Biochemist: This site on MJ0327, an uncharacterized Methanocaldococcus jannaschii protein, mixes hydrophobic side chains with glutamates and lysines. How does an antibody cover the greasy parts without stranding the charges?

The target: MINMKVAISMDVDKISNSFEDCKYFLIVRIDDNEVKSTKVIFNDESGKKSIVKENVNAIICKNISEENYKKFSKKIEIYHAEGDDVDKNISLFIEGELSKISNP

The starting Fv: VH: EVQLLESGGGLVQPGGSLRLSCAASGFTFSSYGMSWVRQAPGKGLEWVSSILRNPKYTYYADSVKGRFTISRDNSKNTLYLQMNSLRAEDTAVYYCARDATLFYNSEYNEIVWGQGTTVTVSS VL: QAVLTQPASLSASPGASASLTCTLRSGISVDSYPIYWYQQKPGSPPQYLLRYDSESRKQQGSGVPSRFSGSKDASANAGILLISGLQSEDEADYYCMIRQGGRRVFGGGTKLTVL

In silico complex, binder last:
Amino acid sequence: MINMKVAISMDVDKISNSFEDCKYFLIVRIDDNEVKSTKVIFNDESGKKSIVKENVNAIICKNISEENYKKFSKKIEIYHAEGDDVDKNISLFIEGELSKISNP
Amino acid sequence: EVQLLESGGGLVQPGGSLRLSCAASGFTFSSYGMSWVRQAPGKGLEWVSSILRNPKYTYYADSVKGRFTISRDNSKNTLYLQMNSLRAEDTAVYYCARDATLFYNSEYNEIVWGQGTTVTVSS
Amino acid sequence: QAVLTQPASLSASPGASASLTCTLRSGISVDSYPIYWYQQKPGSPPQYLLRYDSESRKQQGSGVPSRFSGSKDASANAGILLISGLQSEDEADYYCMIRQGGRRVFGGGTKLTVL
Repeated sequence: MINMKVAISMDVDKISNSFEDCKYFLIVRIDDNEVKSTKVIFNDESGKKSIVKENVNAIICKNISEENYKKFSKKIEIYHAEGDDVDKNISLFIEGELSKISNP
Repeated sequence: EVQLLESGGGLVQPGGSLRLSCAASGFTFSSYGMSWVRQAPGKGLEWVSSILRNPKYTYYADSVKGRFTISRDNSKNTLYLQMNSLRAEDTAVYYCARDATLFYNSEYNEIVWGQGTTVTVSS
Repeated sequence: QAVLTQPASLSASPGASASLTCTLRSGISVDSYPIYWYQQKPGSPPQYLLRYDSESRKQQGSGVPSRFSGSKDASANAGILLISGLQSEDEADYYCMIRQGGRRVFGGGTKLTVL
């Protein structure tokens, strides 16, 4: 897989403490180990439907509810953010340093 | 062909210093995280240190923290390990390794090991 | 308790299968980590074999025969390296590894003897 789309749950300029209550999702397209584009989807009912339509491969978040974990984990891998720095976590994700959430 | 060639090993007294180098070729060096892994005679593999593509992100095993410094020069395709305050337990073959990325395509995201360079810390 | 535990040795006959385990300590889950496997023959550097996270997220190293495969046993909290159709050249030391918070953690290694 050469390219990937990742959704990151965001508050202002940092990764949100809560997937459910974040202000927006940052959609990051990664191709050949490099960020190629980003897109913002605000966290409302329209935005949540748009995340499904984006066909993201992964979610990066600090915390996610059991309900949403079950909803997304069938098709999407969910990764623990390490701290709240967005650029750091994108780099960690690309390099394979983030672990998956397996017990929310 | 991806190649990693370590150098700079040798015999050094306790308390001494060495700088290891790892010359990389056959891939875009700046696109990969890099690691040092060592193996003492007759022992298993022990991770020493890693550096990410952004060189400000460095990680060290507890046993070397404060004594060893990992760095990289992307313009020279070279990874370094500065080893200070060397101890007898640092005696090992030191391997340079290119870390895999998350992307699971087979050609350029697999782990690659160098041939190793030997460090002996002895009086 | 070691983060990764491997049996020190394992013996199996040519043509048989060997199942090498890599058990994570309590408190961390095998489901959260890709398991990396390496082979090392005497006098040589380690060689990357494969990594296994799931059936959709796995990678075979270049030139590594398909008789080497990875899996996970969640009930045992373990990664598994399966070597089928054992050949004498498979006699080697085998290490597992995980990446944990920027660190790399190796198991102690298993010496596989092919009798």

Structural biologist: Every structure and outcome here is computed, not measured, and may be mistaken. Numbering is sequential along each chain. Binder residues carry VH or VL; the others are the target's.

Biochemist: Would VL glycine 101 to alanine be preferred over the starting design?

Structural biologist: Yes, slightly, in the prediction, so it becomes the running best. This CDR-L3 glycine grazes Glu82, while alanine also brushes Glu97. The methyl may fill a little space.

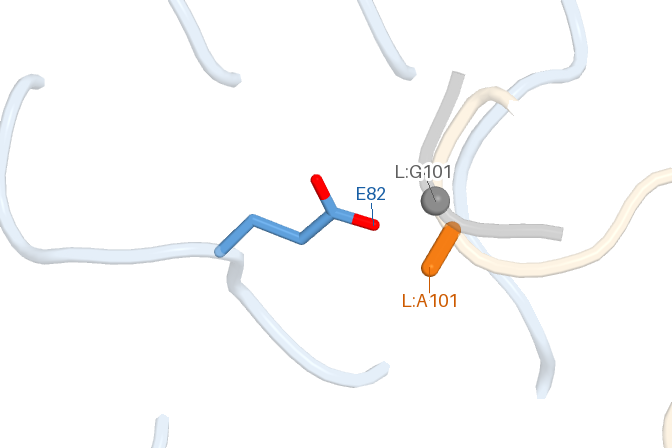
VL glycine 101 to alanine beside target Glu82, with the old residue gray, the new orange and the target blue. Only one of the repeated predictions is pictured each time, with dashes for its possible hydrogen bonds; a bond that most other predictions lack is treated as absent in the text.

Biochemist: How do VH phenylalanine 103 to serine, VL serine 32 to tyrosine and VL arginine 99 to asparagine change affinity?

Structural biologist: They lower predicted affinity sharply. Phenylalanine packed against Met4, Ile30 and Asn33, serine hydrogen-bonded to Lys100 and Ser102, and arginine held Glu97 and the Glu95 backbone. No reliable pose emerges, and no single swap can be blamed.

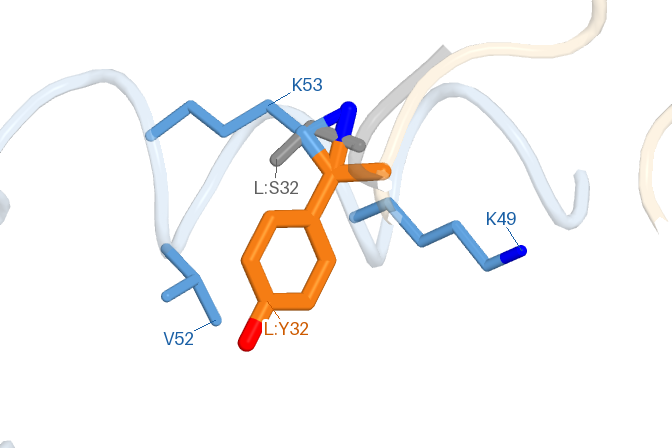
VL serine 32 to tyrosine near target Lys49, Val52 and Lys53, with the old binder overlaid on the new pose.

Biochemist: Suppose I order VH phenylalanine 103 to serine with VL tyrosine 33 to histidine. Better or worse?

Structural biologist: Neither; predicted binding is about the same. Serine gives up the ring's packing, and histidine only skims Ser99, where tyrosine rested. New packing elsewhere, including VH Tyr57 on Ser91, may compensate.

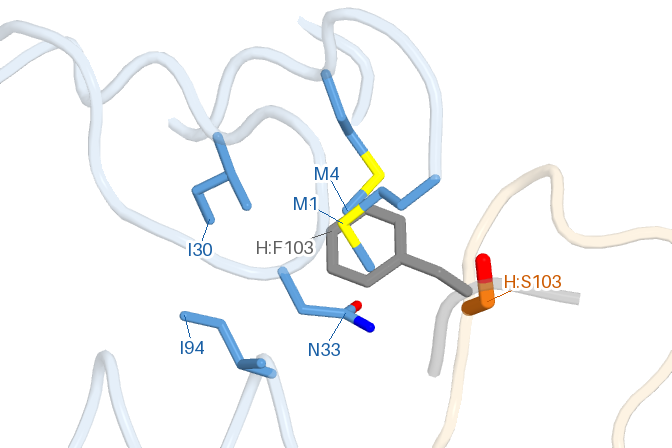
VH phenylalanine 103 to serine among target Met1, Met4, Ile30, Asn33 and Ile94.

Biochemist: Is combining VH leucine 102 to methionine, VH phenylalanine 103 to tryptophan and VL arginine 57 to aspartate an upgrade or a downgrade?

Structural biologist: A predicted downgrade. In CDR-H3, tryptophan takes over leucine's contacts with Met4 and Phe93, and methionine lacks leucine's backbone hydrogen bond to Ile94. Aspartate forfeits the Glu77 salt bridge. Either crowding or charge could be responsible.

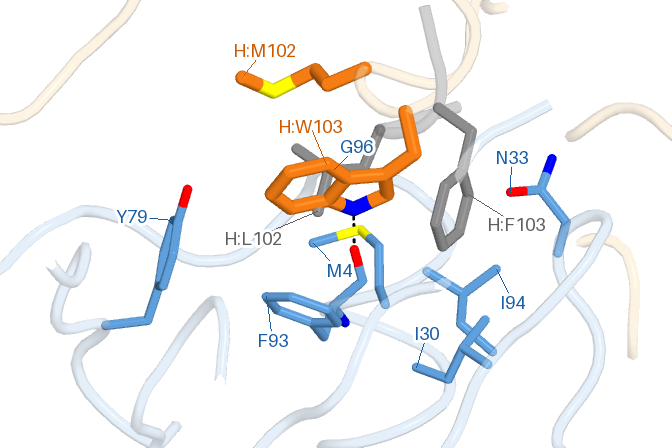
VH phenylalanine 103 to tryptophan and VH leucine 102 to methionine near target Met4, Tyr79, Phe93 and Ile94.

Biochemist: Do VH arginine 53 to asparagine, VH tyrosine 59 to isoleucine and VH alanine 100 to arginine cost affinity?

Structural biologist: Yes, a large loss is predicted. The original CDR-H2 arginine formed a salt bridge with Glu95, which alanine grazed, while tyrosine brushed Leu92. The fit around Glu95 may be disrupted, but the new pose is too uncertain to tell.

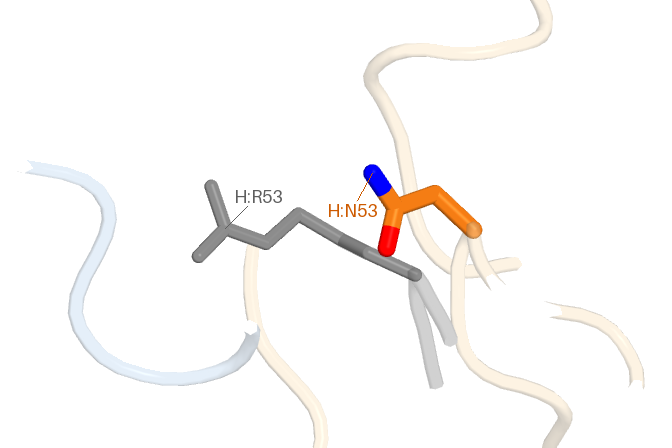
VH arginine 53 to asparagine, with the old binder overlaid on the new pose and no target residue close enough to draw.

Biochemist: How would binding shift with VH alanine 100 to arginine and VL arginine 99 to tyrosine?

Structural biologist: It is expected to weaken greatly, with no dependable pose. Tyrosine cannot replace the charge that paired with Glu97, and arginine may be too bulky for alanine's place beside Glu95.

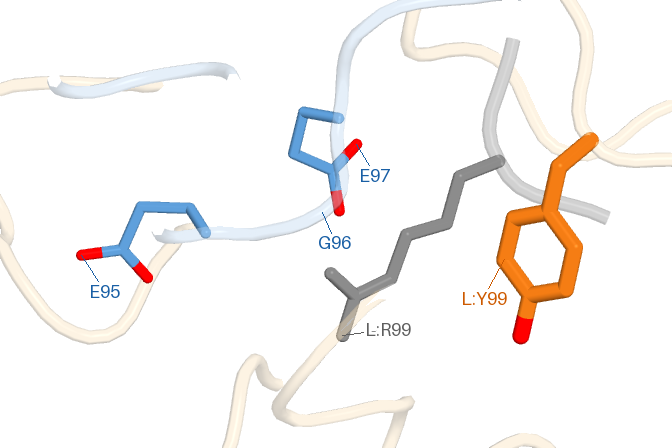
VL arginine 99 to tyrosine beside target Glu95, Gly96 and Glu97.

Biochemist: Would VH leucine 52 to threonine be preferred over the running best?

Structural biologist: No, the running best is predicted to bind far better. This CDR-H2 leucine lies against Glu95 and Glu97. Threonine yields no trustworthy pose; perhaps it is too short and polar to cover the glutamates' hydrocarbon stems.

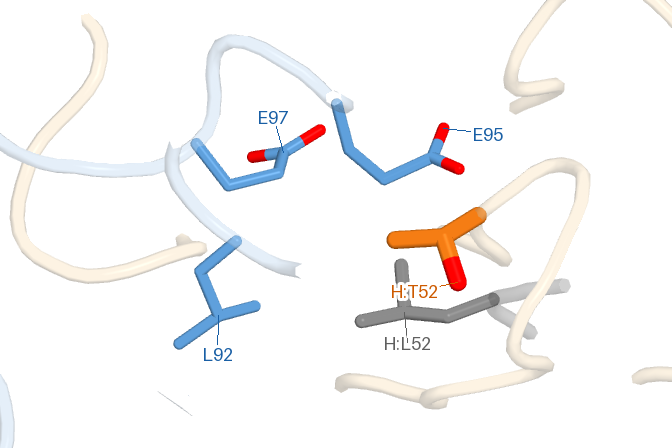
VH leucine 52 to threonine beside target Leu92, Glu95 and Glu97.

Biochemist: What do VH threonine 101 to tryptophan and VL arginine 99 to threonine do to affinity?

Structural biologist: Computed affinity falls steeply. A large ring replaces the threonine nestled against Asn33, and Glu97 again loses a positive partner. Without a credible pose, either remains a suspect.

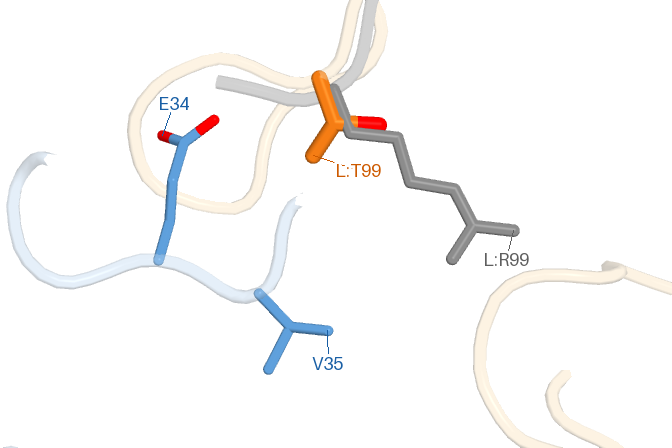
VL arginine 99 to threonine near target Glu34 and Val35, with the old binder overlaid on the new pose.

Biochemist: Would VH asparagine 54 to glutamine with VH tyrosine 57 to tryptophan bind better or worse?

Structural biologist: Neither, as modelled. The longer glutamine gains a hydrogen bond to Ser91, and either ring lies against Lys88. VH Leu102 loses its contacts with Met4, Phe93 and Ile94, possibly cancelling the gain.

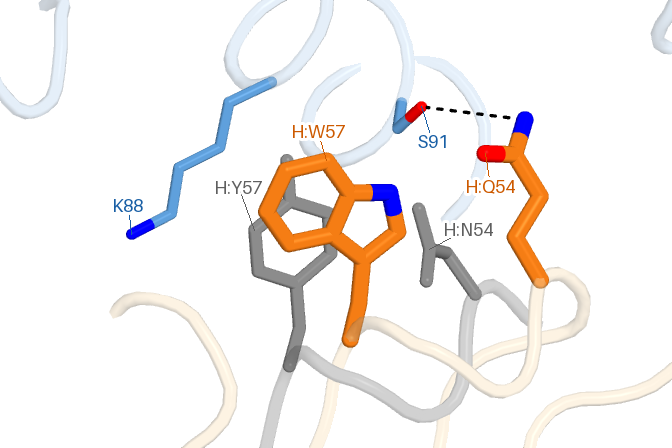
VH tyrosine 57 to tryptophan and VH asparagine 54 to glutamine beside target Lys88 and Ser91.

Biochemist: Is VL arginine 57 to lysine an upgrade or a downgrade?

Structural biologist: A predicted sideways move. Lysine keeps this CDR-L2 position's packing and salt bridge with Glu77 and adds a hydrogen bond to Tyr79. Either cation seems to serve.

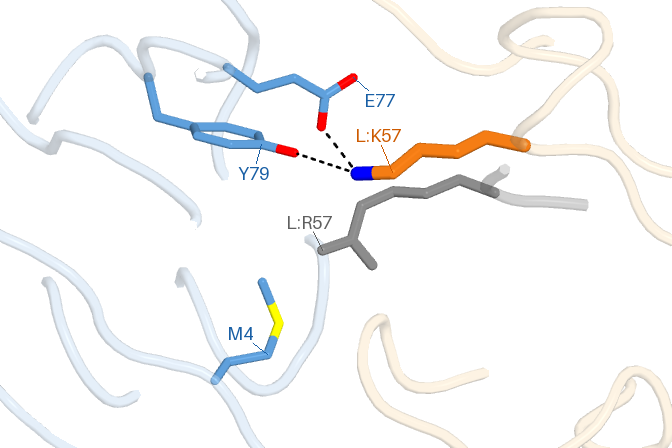
VL arginine 57 to lysine near target Met4, Glu77 and Tyr79.

Biochemist: Is affinity lost with VL aspartate 31 to glutamine and VL alanine 101 to arginine?

Structural biologist: No, predicted affinity is preserved. Glutamine skims Lys100 and Ser102 as aspartate did, and arginine merely grazes Glu82. Such light contact may explain why the charge changes matter little.

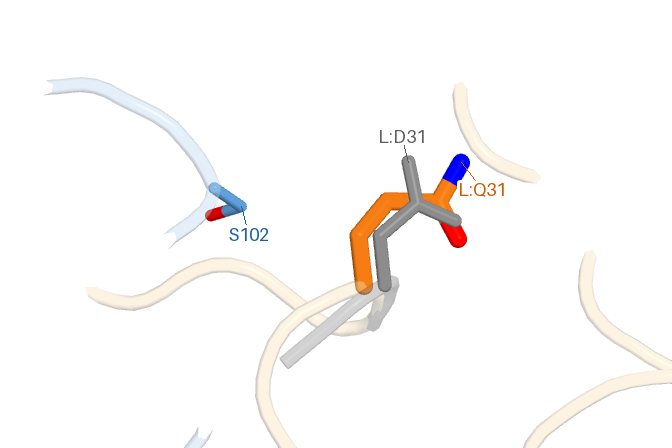
VL aspartate 31 to glutamine beside target Ser102.

Biochemist: How would binding respond to VH leucine 102 to methionine with VL arginine 99 to lysine?

Structural biologist: It is predicted to strengthen greatly, and both swaps join the running best. Flexible methionine keeps Phe93 and the Ile94 backbone bond, trading Met4 for packing against Tyr79, Ile94 and Gly96. Lysine retains arginine's bonds to Glu97 and the Glu95 backbone. This round alone cannot divide the credit.

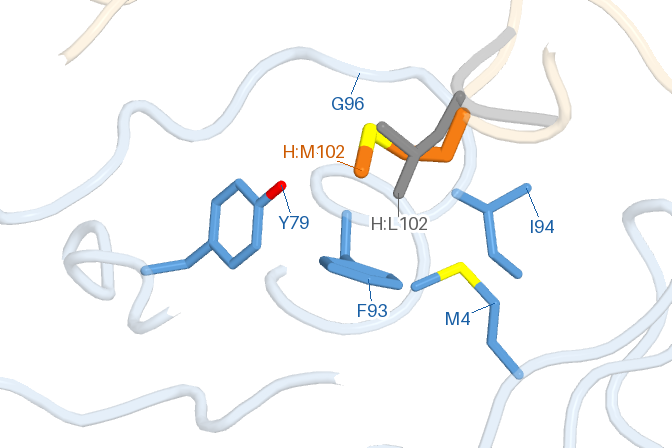
VH leucine 102 to methionine among target Met4, Tyr79, Phe93, Ile94 and Gly96.

Biochemist: Would returning VH methionine 102 to leucine be preferred?

Structural biologist: No, the running best is predicted to bind slightly better. Leucine regains Met4 but loses methionine's broader packing. So small a cost suggests that VL Lys99 supplied much of the previous gain, though its contacts don't explain why.

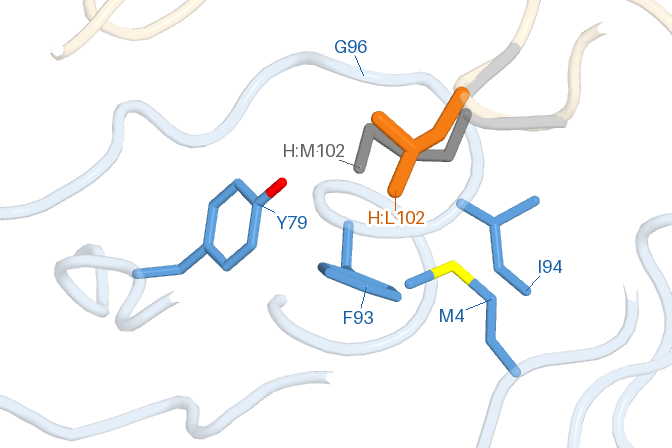
VH methionine 102 to leucine among target Met4, Tyr79, Phe93, Ile94 and Gly96.

Biochemist: How do VH threonine 101 to asparagine and VH tyrosine 108 to lysine change affinity?

Structural biologist: They leave predicted affinity about unchanged. Asparagine preserves the hydrogen bond to Asn33, while lysine drops tyrosine's hold on Asp32, which therefore looks dispensable.

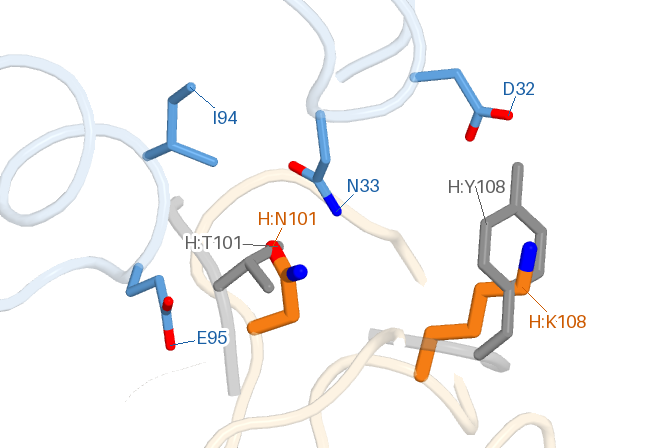
VH threonine 101 to asparagine and VH tyrosine 108 to lysine near target Asp32, Asn33, Ile94 and Glu95.

Biochemist: If I order VL serine 32 to glutamine with VL arginine 57 to valine, is that better or worse?

Structural biologist: Worse; modelled binding drops. In CDR-L1, glutamine still hydrogen-bonds to Lys100 and Ser102, but the backbone-to-backbone bond disappears. Valine loses Glu77 altogether. That missing salt bridge is a plausible cause, though not isolated.

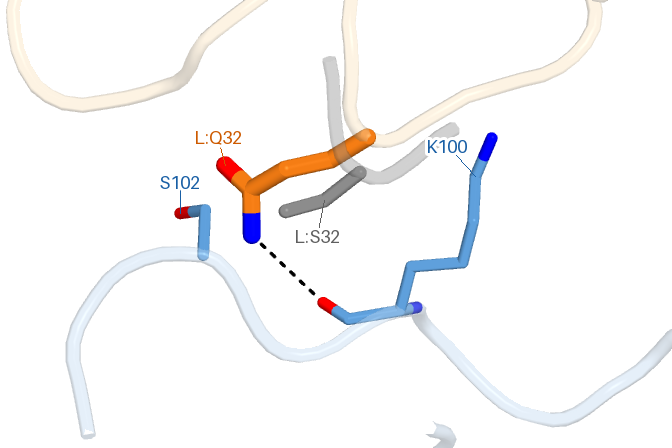
VL serine 32 to glutamine beside target Lys100 and Ser102.

Biochemist: Upgrade or downgrade for VH arginine 53 to alanine, VL arginine 103 to tyrosine and VL arginine 104 to lysine?

Structural biologist: A large predicted upgrade, and all three are kept. Alanine sheds arginine's side-chain contacts but retains the backbone bond to Glu95. Tyrosine brushes Glu97 from a previously idle position, and VL Lys104 maintains its Glu97 salt bridge, although VL Lys99 loses its own. VH Asn54 and VH Tyr57 gain hydrogen bonds to Asp87. CDR-H2 may settle better against the helix, but no swap earns sole credit.

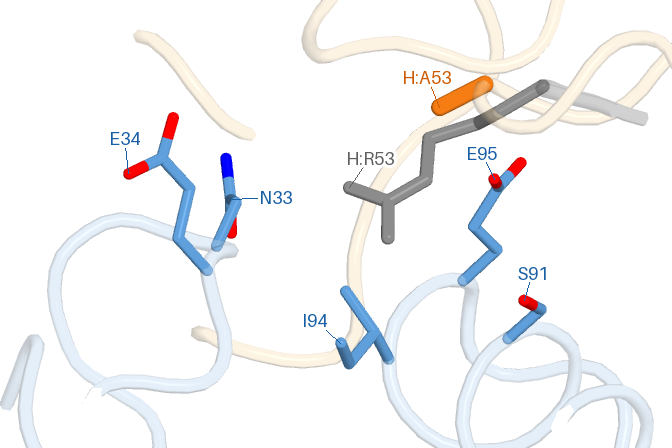
VH arginine 53 to alanine near target Asn33, Glu34, Ser91, Ile94 and Glu95.

Biochemist: Which design comes out best overall?

Structural biologist: That one, predicted to bind far better than the start. It carries VH Ala53 and Met102, and VL Lys99, Ala101, Tyr103 and Lys104.

Its sequence: VH: EVQLLESGGGLVQPGGSLRLSCAASGFTFSSYGMSWVRQAPGKGLEWVSSILANPKYTYYADSVKGRFTISRDNSKNTLYLQMNSLRAEDTAVYYCARDATMFYNSEYNEIVWGQGTTVTVSS VL: QAVLTQPASLSASPGASASLTCTLRSGISVDSYPIYWYQQKPGSPPQYLLRYDSESRKQQGSGVPSRFSGSKDASANAGILLISGLQSEDEADYYCMIKQAGYKVFGGGTKLTVL

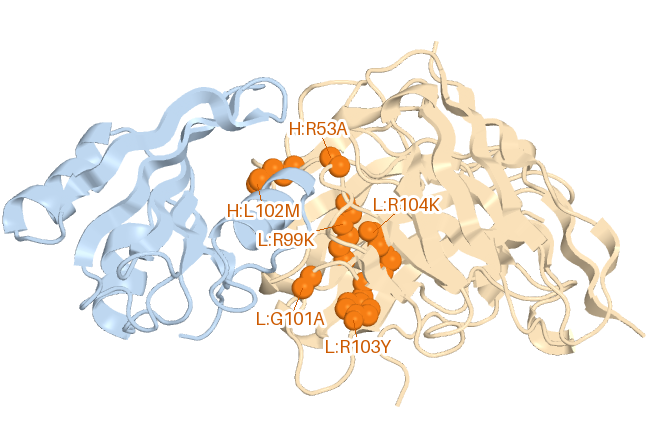
The final complex, with the target pale blue, the binder pale orange and side chains that differ from the start as orange spheres.

Biochemist: So what does this target want from a binder?

Structural biologist: The predictions favor a grip centered on Glu95 and Glu97: leucine at VH 52 for packing, backbone hydrogen bonds from VH 33 and VH 53, and cations at VL 99 and VL 104, both lysines in the best design. They favor a hydrophobic VH 102 against Phe93 and Ile94, with methionine slightly ahead of leucine. VH Phe103 covers Met4 and Ile30, though its ring appears replaceable. Around this core, they favor an aromatic VH 57 on Lys88, serine at VL 32 along Lys100, and arginine or lysine at VL 57 facing Glu77.

The clearest thing to avoid is threonine at VH 52. Designs also fare poorly without the positive charge at VL 99 or VL 57, or with arginine at VH 100 or tryptophan at VH 101 or VH 103, though those warnings all come from combined swaps.